# Editing a nanobody against a DUF4304 protein

The target is a DUF4304 domain-containing protein from Bacteroidales.

Target sequence: MKEETILKNEWVKRFDLTAVTQSKYYKIVGCFAIGFERLKIRGDIHPYFVIYSLWEEDVKKCFWGPFLYHHIKDSKGLPYYLSISQMLEKKEEIFLNAENYINFDLRKNIHKDTLLKVINAYSNERYSEPPAQYATIEMKAHMATFLNDESLFEQTIVDMEIAYAKYNSIFEKYLGKLDDWKNNLTSVFSNRQAMLAKIEENIANGKIKAQVELLP

Starting nanobody, numbered sequentially along the chain: QVQLVESGGGLVQAGASLRLSCAASGSTSGIRILSYGWYRQAPGKQRELVAAINARNGKQNYADSVKGRFTISRDRAKNMVYLQMNSLKPEDTAVYYCNFLTFYGGMFYESWGQGTQVTVSS

Predicted complex (target, then binder):
């Protein structure tokens, strides 16, 4: 059996995922696809934990790029750069470090607050990076809308206002005026049923079978 | 990397119309487009925004000098953007550049085409 297939089977089994390719493994968690990717660069494997939103125009666009993209690190805080053979040799170590990063059981239903801890940790680690702040605001807004959580949505708008005050010129360039983005997200929250229908359509048109619930 | 290629420029008489096209090529999926835009630069002038579409909500923005005459549009499935230019004036003479603003790999990116010349004679 090829080493790549063995490695795929180990990750799928460990986290109860659907393998979309030999190197991309996900499950549905509410409005998100959550899982792992192996990126090969010049013969080395870079393992990532990723979060995609399923609220996009179509399933193809859902996977145009993750909002959360975390390079898995060893116990000393160094990102892994390994051959496939080293990935297999060190699989238990890599799994434990991945599990320590996410700090929840991906095989079980996931509470909102548990997922927020991961999103907030990502944001805090990248506190000076405007793209990470954009991504965390989007993930929180999508989650709040999916769960019909007005309190989380209102806090997310506050977070957006703070980020715009800090990074105004970059955010205006890439994302537009604060009020335009705020109004767009508010419109989405007010029309939640359209969001739910779009997510359901994207799941049905996609390849991911593994699923757990995202709980309020 | 997104590679952008403009087409549709040329020499026309004042009052005529042109349609510019911009195609994204080279790179596959994994790129989230945040904004589609057209800019222009006349000789001796700074590059200026002509029109843009916010990719998320479809909101269009136009320079005052082209409002009512130019229309930006997109084909989201093909990653194409267009600029329909009507009632062209000599002051519209410029090199027109396509621009995508994107999010990829946790970063913001700005991609530009090589430009296409539009010349409007009186």
């Amino acid at each position: 059996m090829k080493e790549e297939t063995i490695l795929k089977n180990e990750w799928v089994k460990r986290f109860d995922l659907t393998a979309v390719t030999q190197s991309k493994y996900y499950k549905i968690v509410g409005c998100f696809a959550i899982g792992f990717e192996r990126l090969k660069i010049r013969g080395d494997i870079h393992p990532y934990f990723v979060i995609y939103s399923l609220w996009e125009e179509d399933v193809k666009k859902c996977f145009w790029g993750p909002f959360l993209y975390h390079h898995i690190k060893d116990s000393k805080g160094l990102p892994y750069y390994l051959s496939i053979s080293q990935m297999l040799e060190k699989k238990e170590e890599i799994f434990l470090n991945a599990e320590n990063y996410i700090n929840f059981d991906l095989r079980k239903n996931i509470h909102k607050d548990t997922l927020l801890k991961v999103i907030n940790a990502y944001s805090n680690e990248r506190y000076s990076e405007p793209p990470a702040q954009y991504a965390t605001i989007e993930m929180k807004a999508h989650m709040a809308t999916f769960l019909n959580d007005e309190s989380l949505f209102e806090q997310t708008i506050v977070d957006m206002e703070i980020a715009y005050a800090k990074y105004n010129s970059i955010f205006e360039k890439y994302l537009g005026k604060l009020d335009d983005w705020k109004n767009n997200l508010t419109s989405v929250f007010s029309n939640r049923q359209a969001m739910l229908a779009k997510i359901e359509e994207n799941i049905a048109n996609g390849k991911i079978k593994a699923q757990v619930e995202l709980l309020p | 990397q997104v590679q952008l290629v403009e087409s549709g420029g040329g020499l026309v008489q004042a009052g005529a119309s042109l349609r510019l096209s911009c195609a994204a090529s080279g790179s596959t999926s994994g790129i989230r487009i945040l904004s589609y835009g057209w800019y222009r630069q006349a000789p001796g002038k700074q590059r200026e925004l002509v029109a843009a579409i916010n990719a998320r909500n479809g909101k269009q923005n136009y320079a005052d000098s082209v409002k009512g005459r130019f229309t930006i549009s997109r084909d989201r499935a093909k990653n194409m953007v267009y600029l329909q230019m009507n009632s062209l004036k000599p002051e519209d003479t410029a090199v027109y550049y396509c621009n995508f603003l994107t999010f990829y790999g946790g970063m913001f990116y700005e991609s530009w085409g090589q430009g296409t010349q539009v010349t409007v004679s009186s």

Every structure and binding outcome described here is computed, not measured.

1. R56Y/N57Y/F108L is strongly disfavored by the calculation against the starting design, our first baseline. In the binder's CDR2, Arg56 pairs with target Glu138 and Asn57 rests on target Asn184, while Phe108 in CDR3 fills a hydrophobic target pocket formed by Pro130, Pro131, Tyr134, Ile170, Phe171 and Tyr174. The variant cannot be placed reliably, and either the lost charge or the lost ring could be responsible.

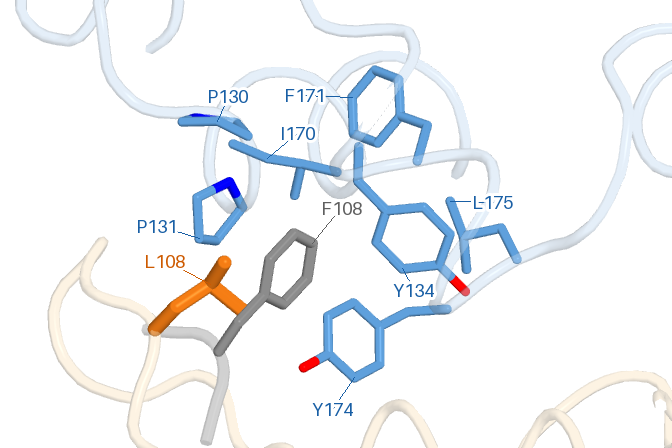
F108L beside target Pro131, Tyr134 and Tyr174, with the old side chain gray, the new one orange and target residues blue. The close-ups each come from a single predicted structure, whose polar contacts are dashed; the discussion ignores those that don't recur across predictions.

2. Predicted affinity falls sharply with T102Q/F108M. Again no dependable pose emerges. Binder Thr102 only grazes target Tyr174, so I suspect the swap of the flat ring at 108 for a flexible methionine, though the edits are not separated.

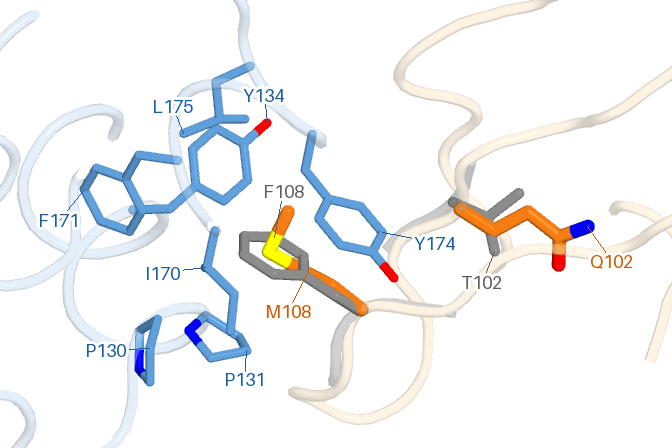
F108M/T102Q laid onto the baseline pose, near target Pro131, Tyr134 and Tyr174.

3. G30R/F103H/G106F underperforms badly in silico. Binder Arg30 keeps the glycine's backbone hydrogen bond to target Trp64 and gains a salt bridge to target Glu37, but approaches the like charge of target Lys24. Binder His103 stays on target Pro131 and Tyr134 while losing Phe67, and binder Phe106 reaches target Arg126. Repulsion and a polar ring on a hydrophobic surface may outweigh the added contacts.

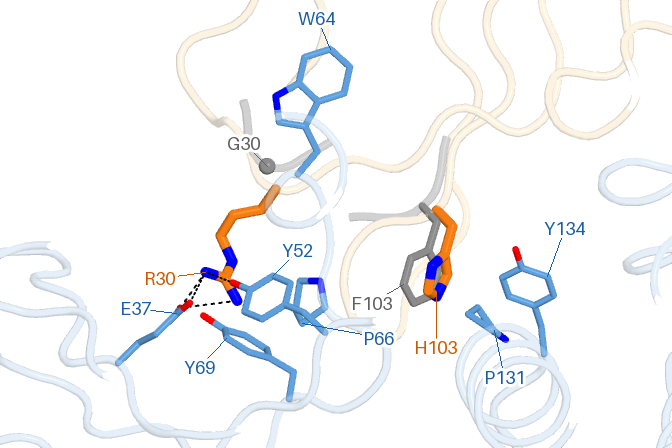
G30R/F103H with target Glu37, Trp64, Pro131 and Tyr134.

4. L101I/F103M/G106T/F108A is predicted to be highly deleterious. Three of the binder's packing residues change together: Phe103, Phe108 and Leu101, which lies against target Lys173 and Tyr174. There is no trustworthy complex to inspect, but alanine at 108 would presumably leave the pocket largely empty.

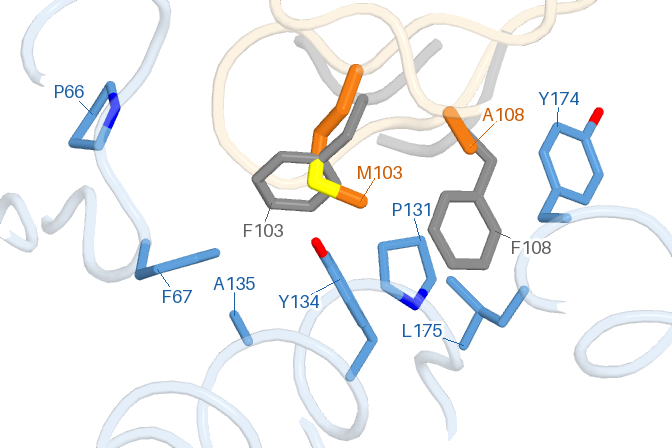
F108A/F103M superposed on the baseline pose, with target Phe67, Pro131, Tyr134 and Tyr174.

5. With S29A/G30P/R32S, predicted binding is greatly reduced. In the baseline, binder Arg32 forms a salt bridge with target Glu56, bonds to the target's Gly65 backbone and lies on its Phe67. Serine lacks that charge and reach, and proline at 30 removes a backbone NH where the binder pairs with target Trp64. Either could undo the CDR1 contact, but the variant's pose is too uncertain to tell.

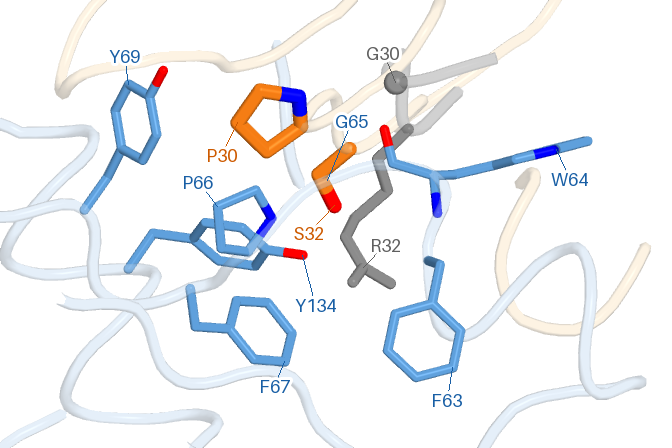
R32S/G30P laid onto the baseline pose, beside target Trp64, Gly65 and Phe67.

6. I31V/N57S is favored by the calculation and becomes the baseline. Binder Val31 loses the isoleucine's backbone hydrogen bond to target Trp64, and binder Ser57 only brushes target Asn184, against which binder Arg56 now settles. The smaller serine may make room for its neighbor, but the contacts do not clearly explain the gain.

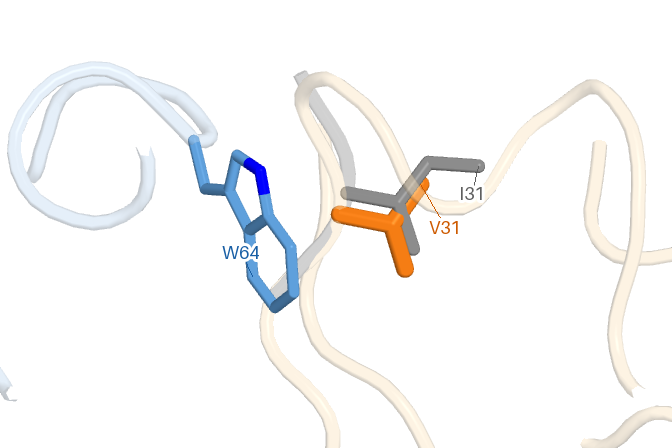
I31V next to target Trp64.

7. R32K/R56G/F103L greatly underperforms the new baseline in silico. The variant has no reliable placement. Glycine strips away the binder's Arg56 side chain, which pairs with target Glu138 and leans on Trp181 and Asn184. That is the most drastic edit chemically, although this round cannot separate it from the two milder ones.

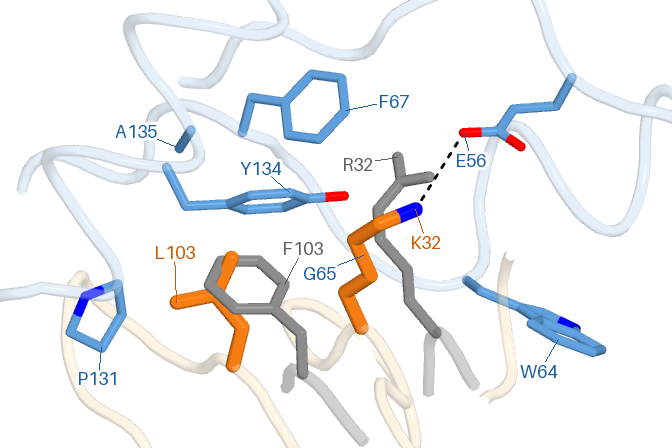
R32K/F103L with target Glu56, Phe67, Pro131 and Tyr134.

8. The calculation heavily disfavors F103L/G106R/F108Y. It finds no convincing complex, so the cause is conjecture. Tyrosine at binder position 108 brings a hydroxyl to a mostly nonpolar pocket, and arginine at 106 adds bulk and charge where glycine just skims target Pro131.

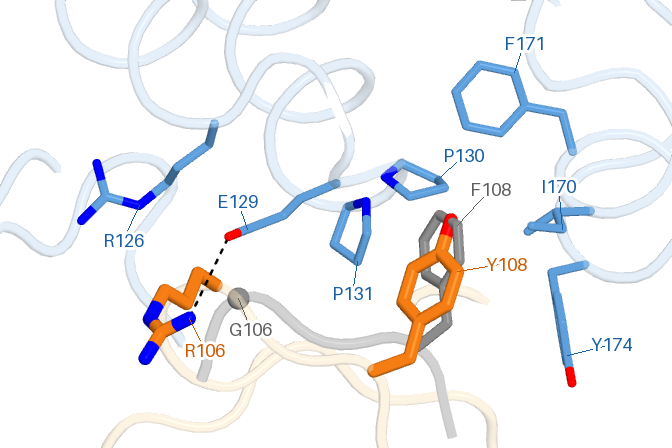
F108Y/G106R near target Arg126, Pro131, Ile170 and Tyr174.

9. Predicted affinity rises with S35Q/L101A/G105R, and all three edits are carried forward. Neither Ser35 nor Gly105 of the binder has a steady partner beforehand. Now Gln35 hydrogen-bonds to the target backbone at Glu172 and Lys173 and lies against Tyr174 and Leu175, while Arg105 stretches over target Leu39 and Tyr69, bonding to the latter. Binder Ala101 keeps target Tyr174 but gives up Lys173. The longer side chains plausibly add more than is lost here and in CDR2, where the salt bridge from binder Lys59 to target Asp180 breaks.

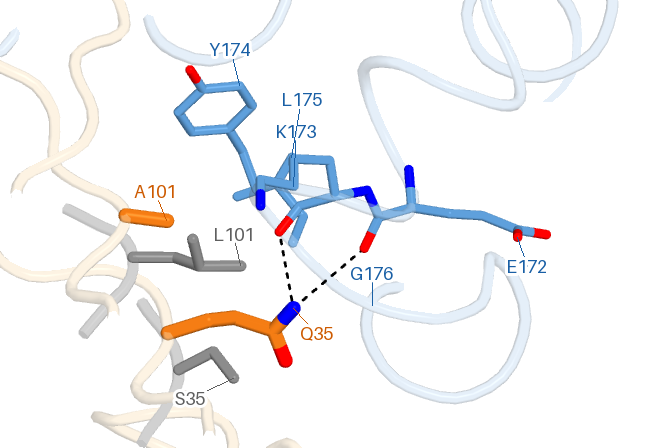
S35Q/L101A against target Glu172, Lys173, Tyr174 and Leu175.

10. L34F/T102L sharply reduces predicted binding. Binder Phe34 touches target Tyr134, Tyr174 and Leu175 just as leucine does, and position 102 remains marginal. However, binder Gln35 loses both hydrogen bonds to the target backbone and its contact with Tyr174, suggesting that the added bulk displaces it.

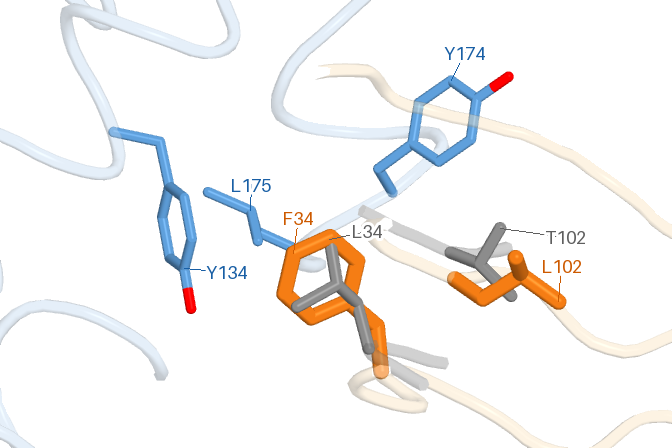
L34F/T102L with target Tyr134, Tyr174 and Leu175.

11. F103L/R105F is predicted to be roughly neutral, so the baseline stays. Binder Leu103 covers target Pro131 and Tyr134 as phenylalanine does, and binder Phe105 keeps the packing against target Leu39 and Tyr69 without the hydrogen bond. Unless opposing effects cancel, both positions seem to depend mainly on nonpolar contact.

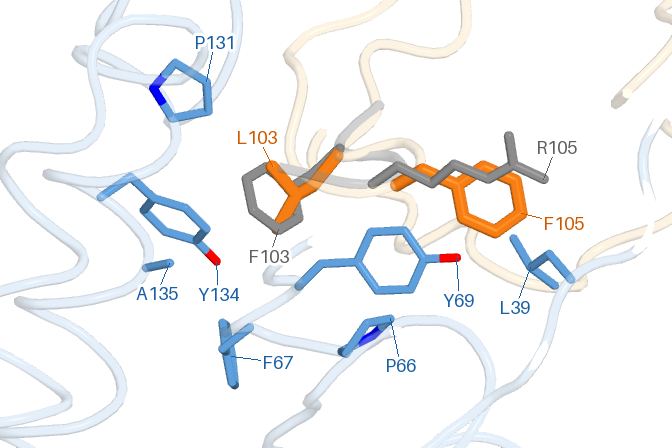
F103L/R105F beside target Leu39, Tyr69, Pro131 and Tyr134.

12. For L34H/R105N/F108Y, predicted affinity falls steeply. Binder Tyr108 retains only Ile170 of the target pocket, and the shorter Asn105 hardly reaches target Tyr69. Binder His34 gains hydrogen bonds to target Tyr134 and Tyr174, but its neighbor Gln35 loses its packing. The new polar bonds apparently cannot repay so much lost surface.

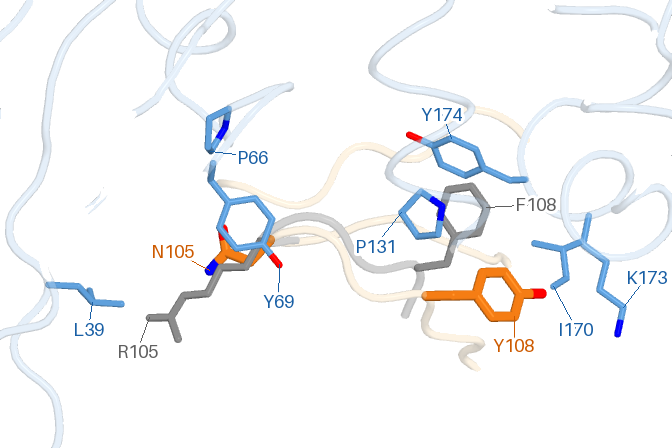
F108Y/R105N with target Leu39, Tyr69, Ile170 and Tyr174.

13. T28F/S29D/R32K/F103L outperforms the baseline in silico and replaces it. Two nearly idle binder positions find partners: Phe28 lies against target Trp64, and Asp29 forms a salt bridge with target Lys24. Binder Lys32 reproduces the arginine's contacts, and Leu103 meets target Phe67, Pro131 and Tyr134. Binder Val31 also gains a backbone bond to target Gly65 and binder Lys59 recovers its salt bridge, though Gln35 and Arg105 shed some hydrogen bonding. The new aromatic and charge pairings are the likeliest benefit, but neither is isolated.

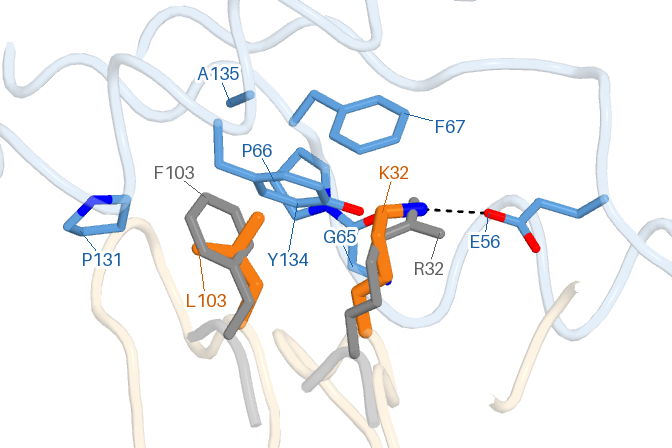
R32K/F103L among target Glu56, Gly65, Phe67, Pro131 and Tyr134.

14. D29H/L34I/R105H is predicted to be strongly deleterious. Binder His29 forfeits the salt bridge to target Lys24, and His105 lets go of target Leu39 and barely reaches Tyr69. The binder's branched Ile34 trades target Tyr174 for Leu175, while binder Gln35 and Asn54 lose their bonds to the target backbone. Any of these losses could contribute.

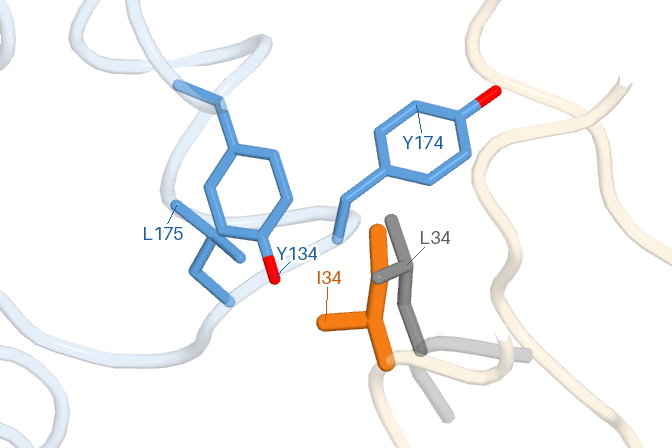
L34I beside target Tyr134, Tyr174 and Leu175.

15. G30F/K32R/Q35Y is disfavored by a wide margin in the calculation. Binder Arg32 makes the same contacts as lysine, which points toward the other edits. Binder Tyr35 spreads over target Tyr174, Leu175 and Gly176 but lacks the glutamine's bond to the Lys173 backbone. Binder Phe30 moves onto target Leu39 and Tyr69, perhaps competing with binder Arg105, which loses Leu39.

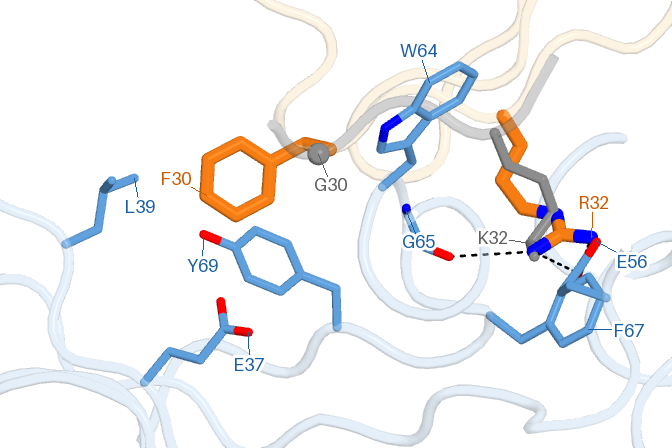
K32R/G30F with target Leu39, Glu56, Trp64, Phe67 and Tyr69.

16. Predicted binding is essentially unchanged by M107A/Y109V/E110D, and the edits are not kept. Binder Asp110 preserves the glutamate's salt bridge to target Lys173 and adds a hydrogen bond to Tyr174, while position 109 stays peripheral. Binder Ala107 gives up the methionine's contact with target Tyr127 and Ser128, a loss that seems either minor or compensated.

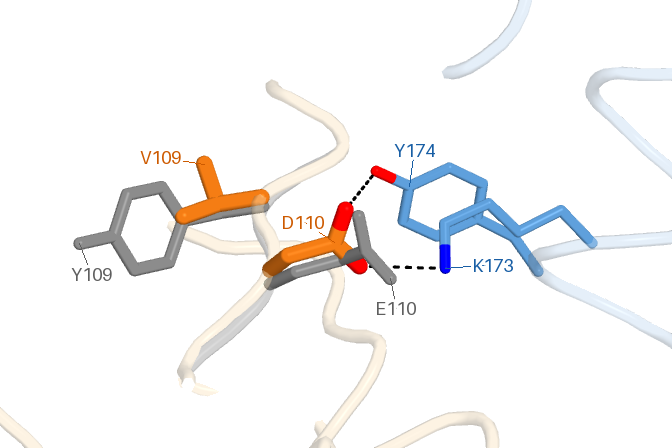
E110D/Y109V next to target Lys173 and Tyr174.

17. F28M/T102D/R105H/F108P underperforms severely in silico. No credible pose is found. The binder loses the rings that meet target Trp64 and the hydrophobic pocket, along with the arginine across target Leu39 and Tyr69, and proline may also distort CDR3.

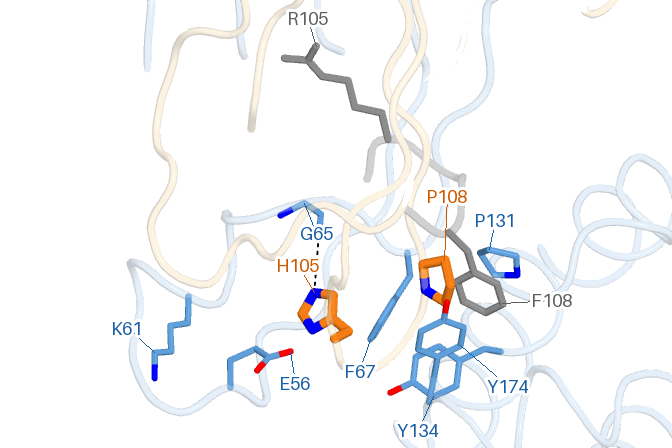
F108P/R105H with target Phe67, Pro131, Tyr134 and Tyr174.

The best design is the baseline from round 13, carrying T28F/S29D/I31V/R32K/S35Q/N57S/L101A/F103L/G105R. Its predicted binding is far better than that of the starting nanobody, and its interface is modelled with confidence.

Final sequence: QVQLVESGGGLVQAGASLRLSCAASGSFDGVKILQYGWYRQAPGKQRELVAAINARSGKQNYADSVKGRFTISRDRAKNMVYLQMNSLKPEDTAVYYCNFATLYRGMFYESWGQGTQVTVSS

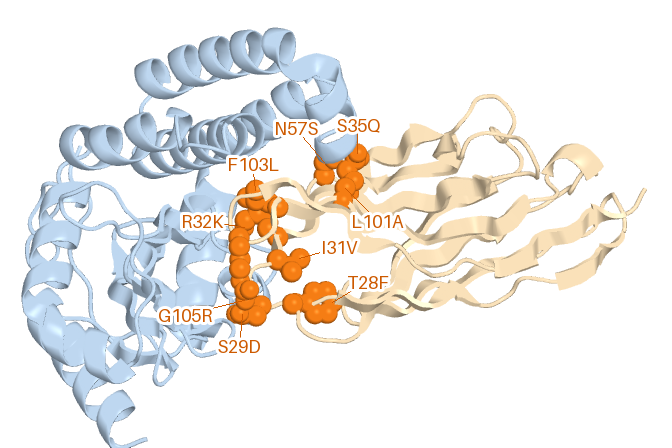
The whole final complex, with the target pale blue, the binder pale orange and side chains that differ from the start as orange spheres.

In CDR3, the predictions favor phenylalanine at binder position 108, seated in the target pocket around Pro131, Tyr134 and Tyr174. Every variant that replaces it fares much worse, although always alongside other edits. Position 103 accepts leucine or phenylalanine, and 101 can be as small as alanine. Position 105 suits arginine or phenylalanine, which span target Leu39 and Tyr69, and either acid at 110 pairs with target Lys173.

In CDR1, they favor an aromatic ring at 28 against target Trp64, an acid at 29 facing target Lys24, and lysine or arginine at 32 for target Glu56. The binder's Gly30 and Val31 pair with the target backbone, its Leu34 fits against target Tyr134 and Tyr174, and its Gln35 reaches the backbone of target Lys173. Elsewhere, binder Arg56, Lys59 and Arg76 complement target Glu138, Asp180 and Glu57, respectively, though only Arg56 is ever edited.

The predictions argue against replacing binder Gly30 or Arg56, reshaping Leu34, or putting shorter polar side chains at 103 and 105, all inferred from combined edits. Added contacts alone are a poor guide on this target, since several disfavored variants gain some while loosening the pocket or the hydrogen bonds to the target backbone.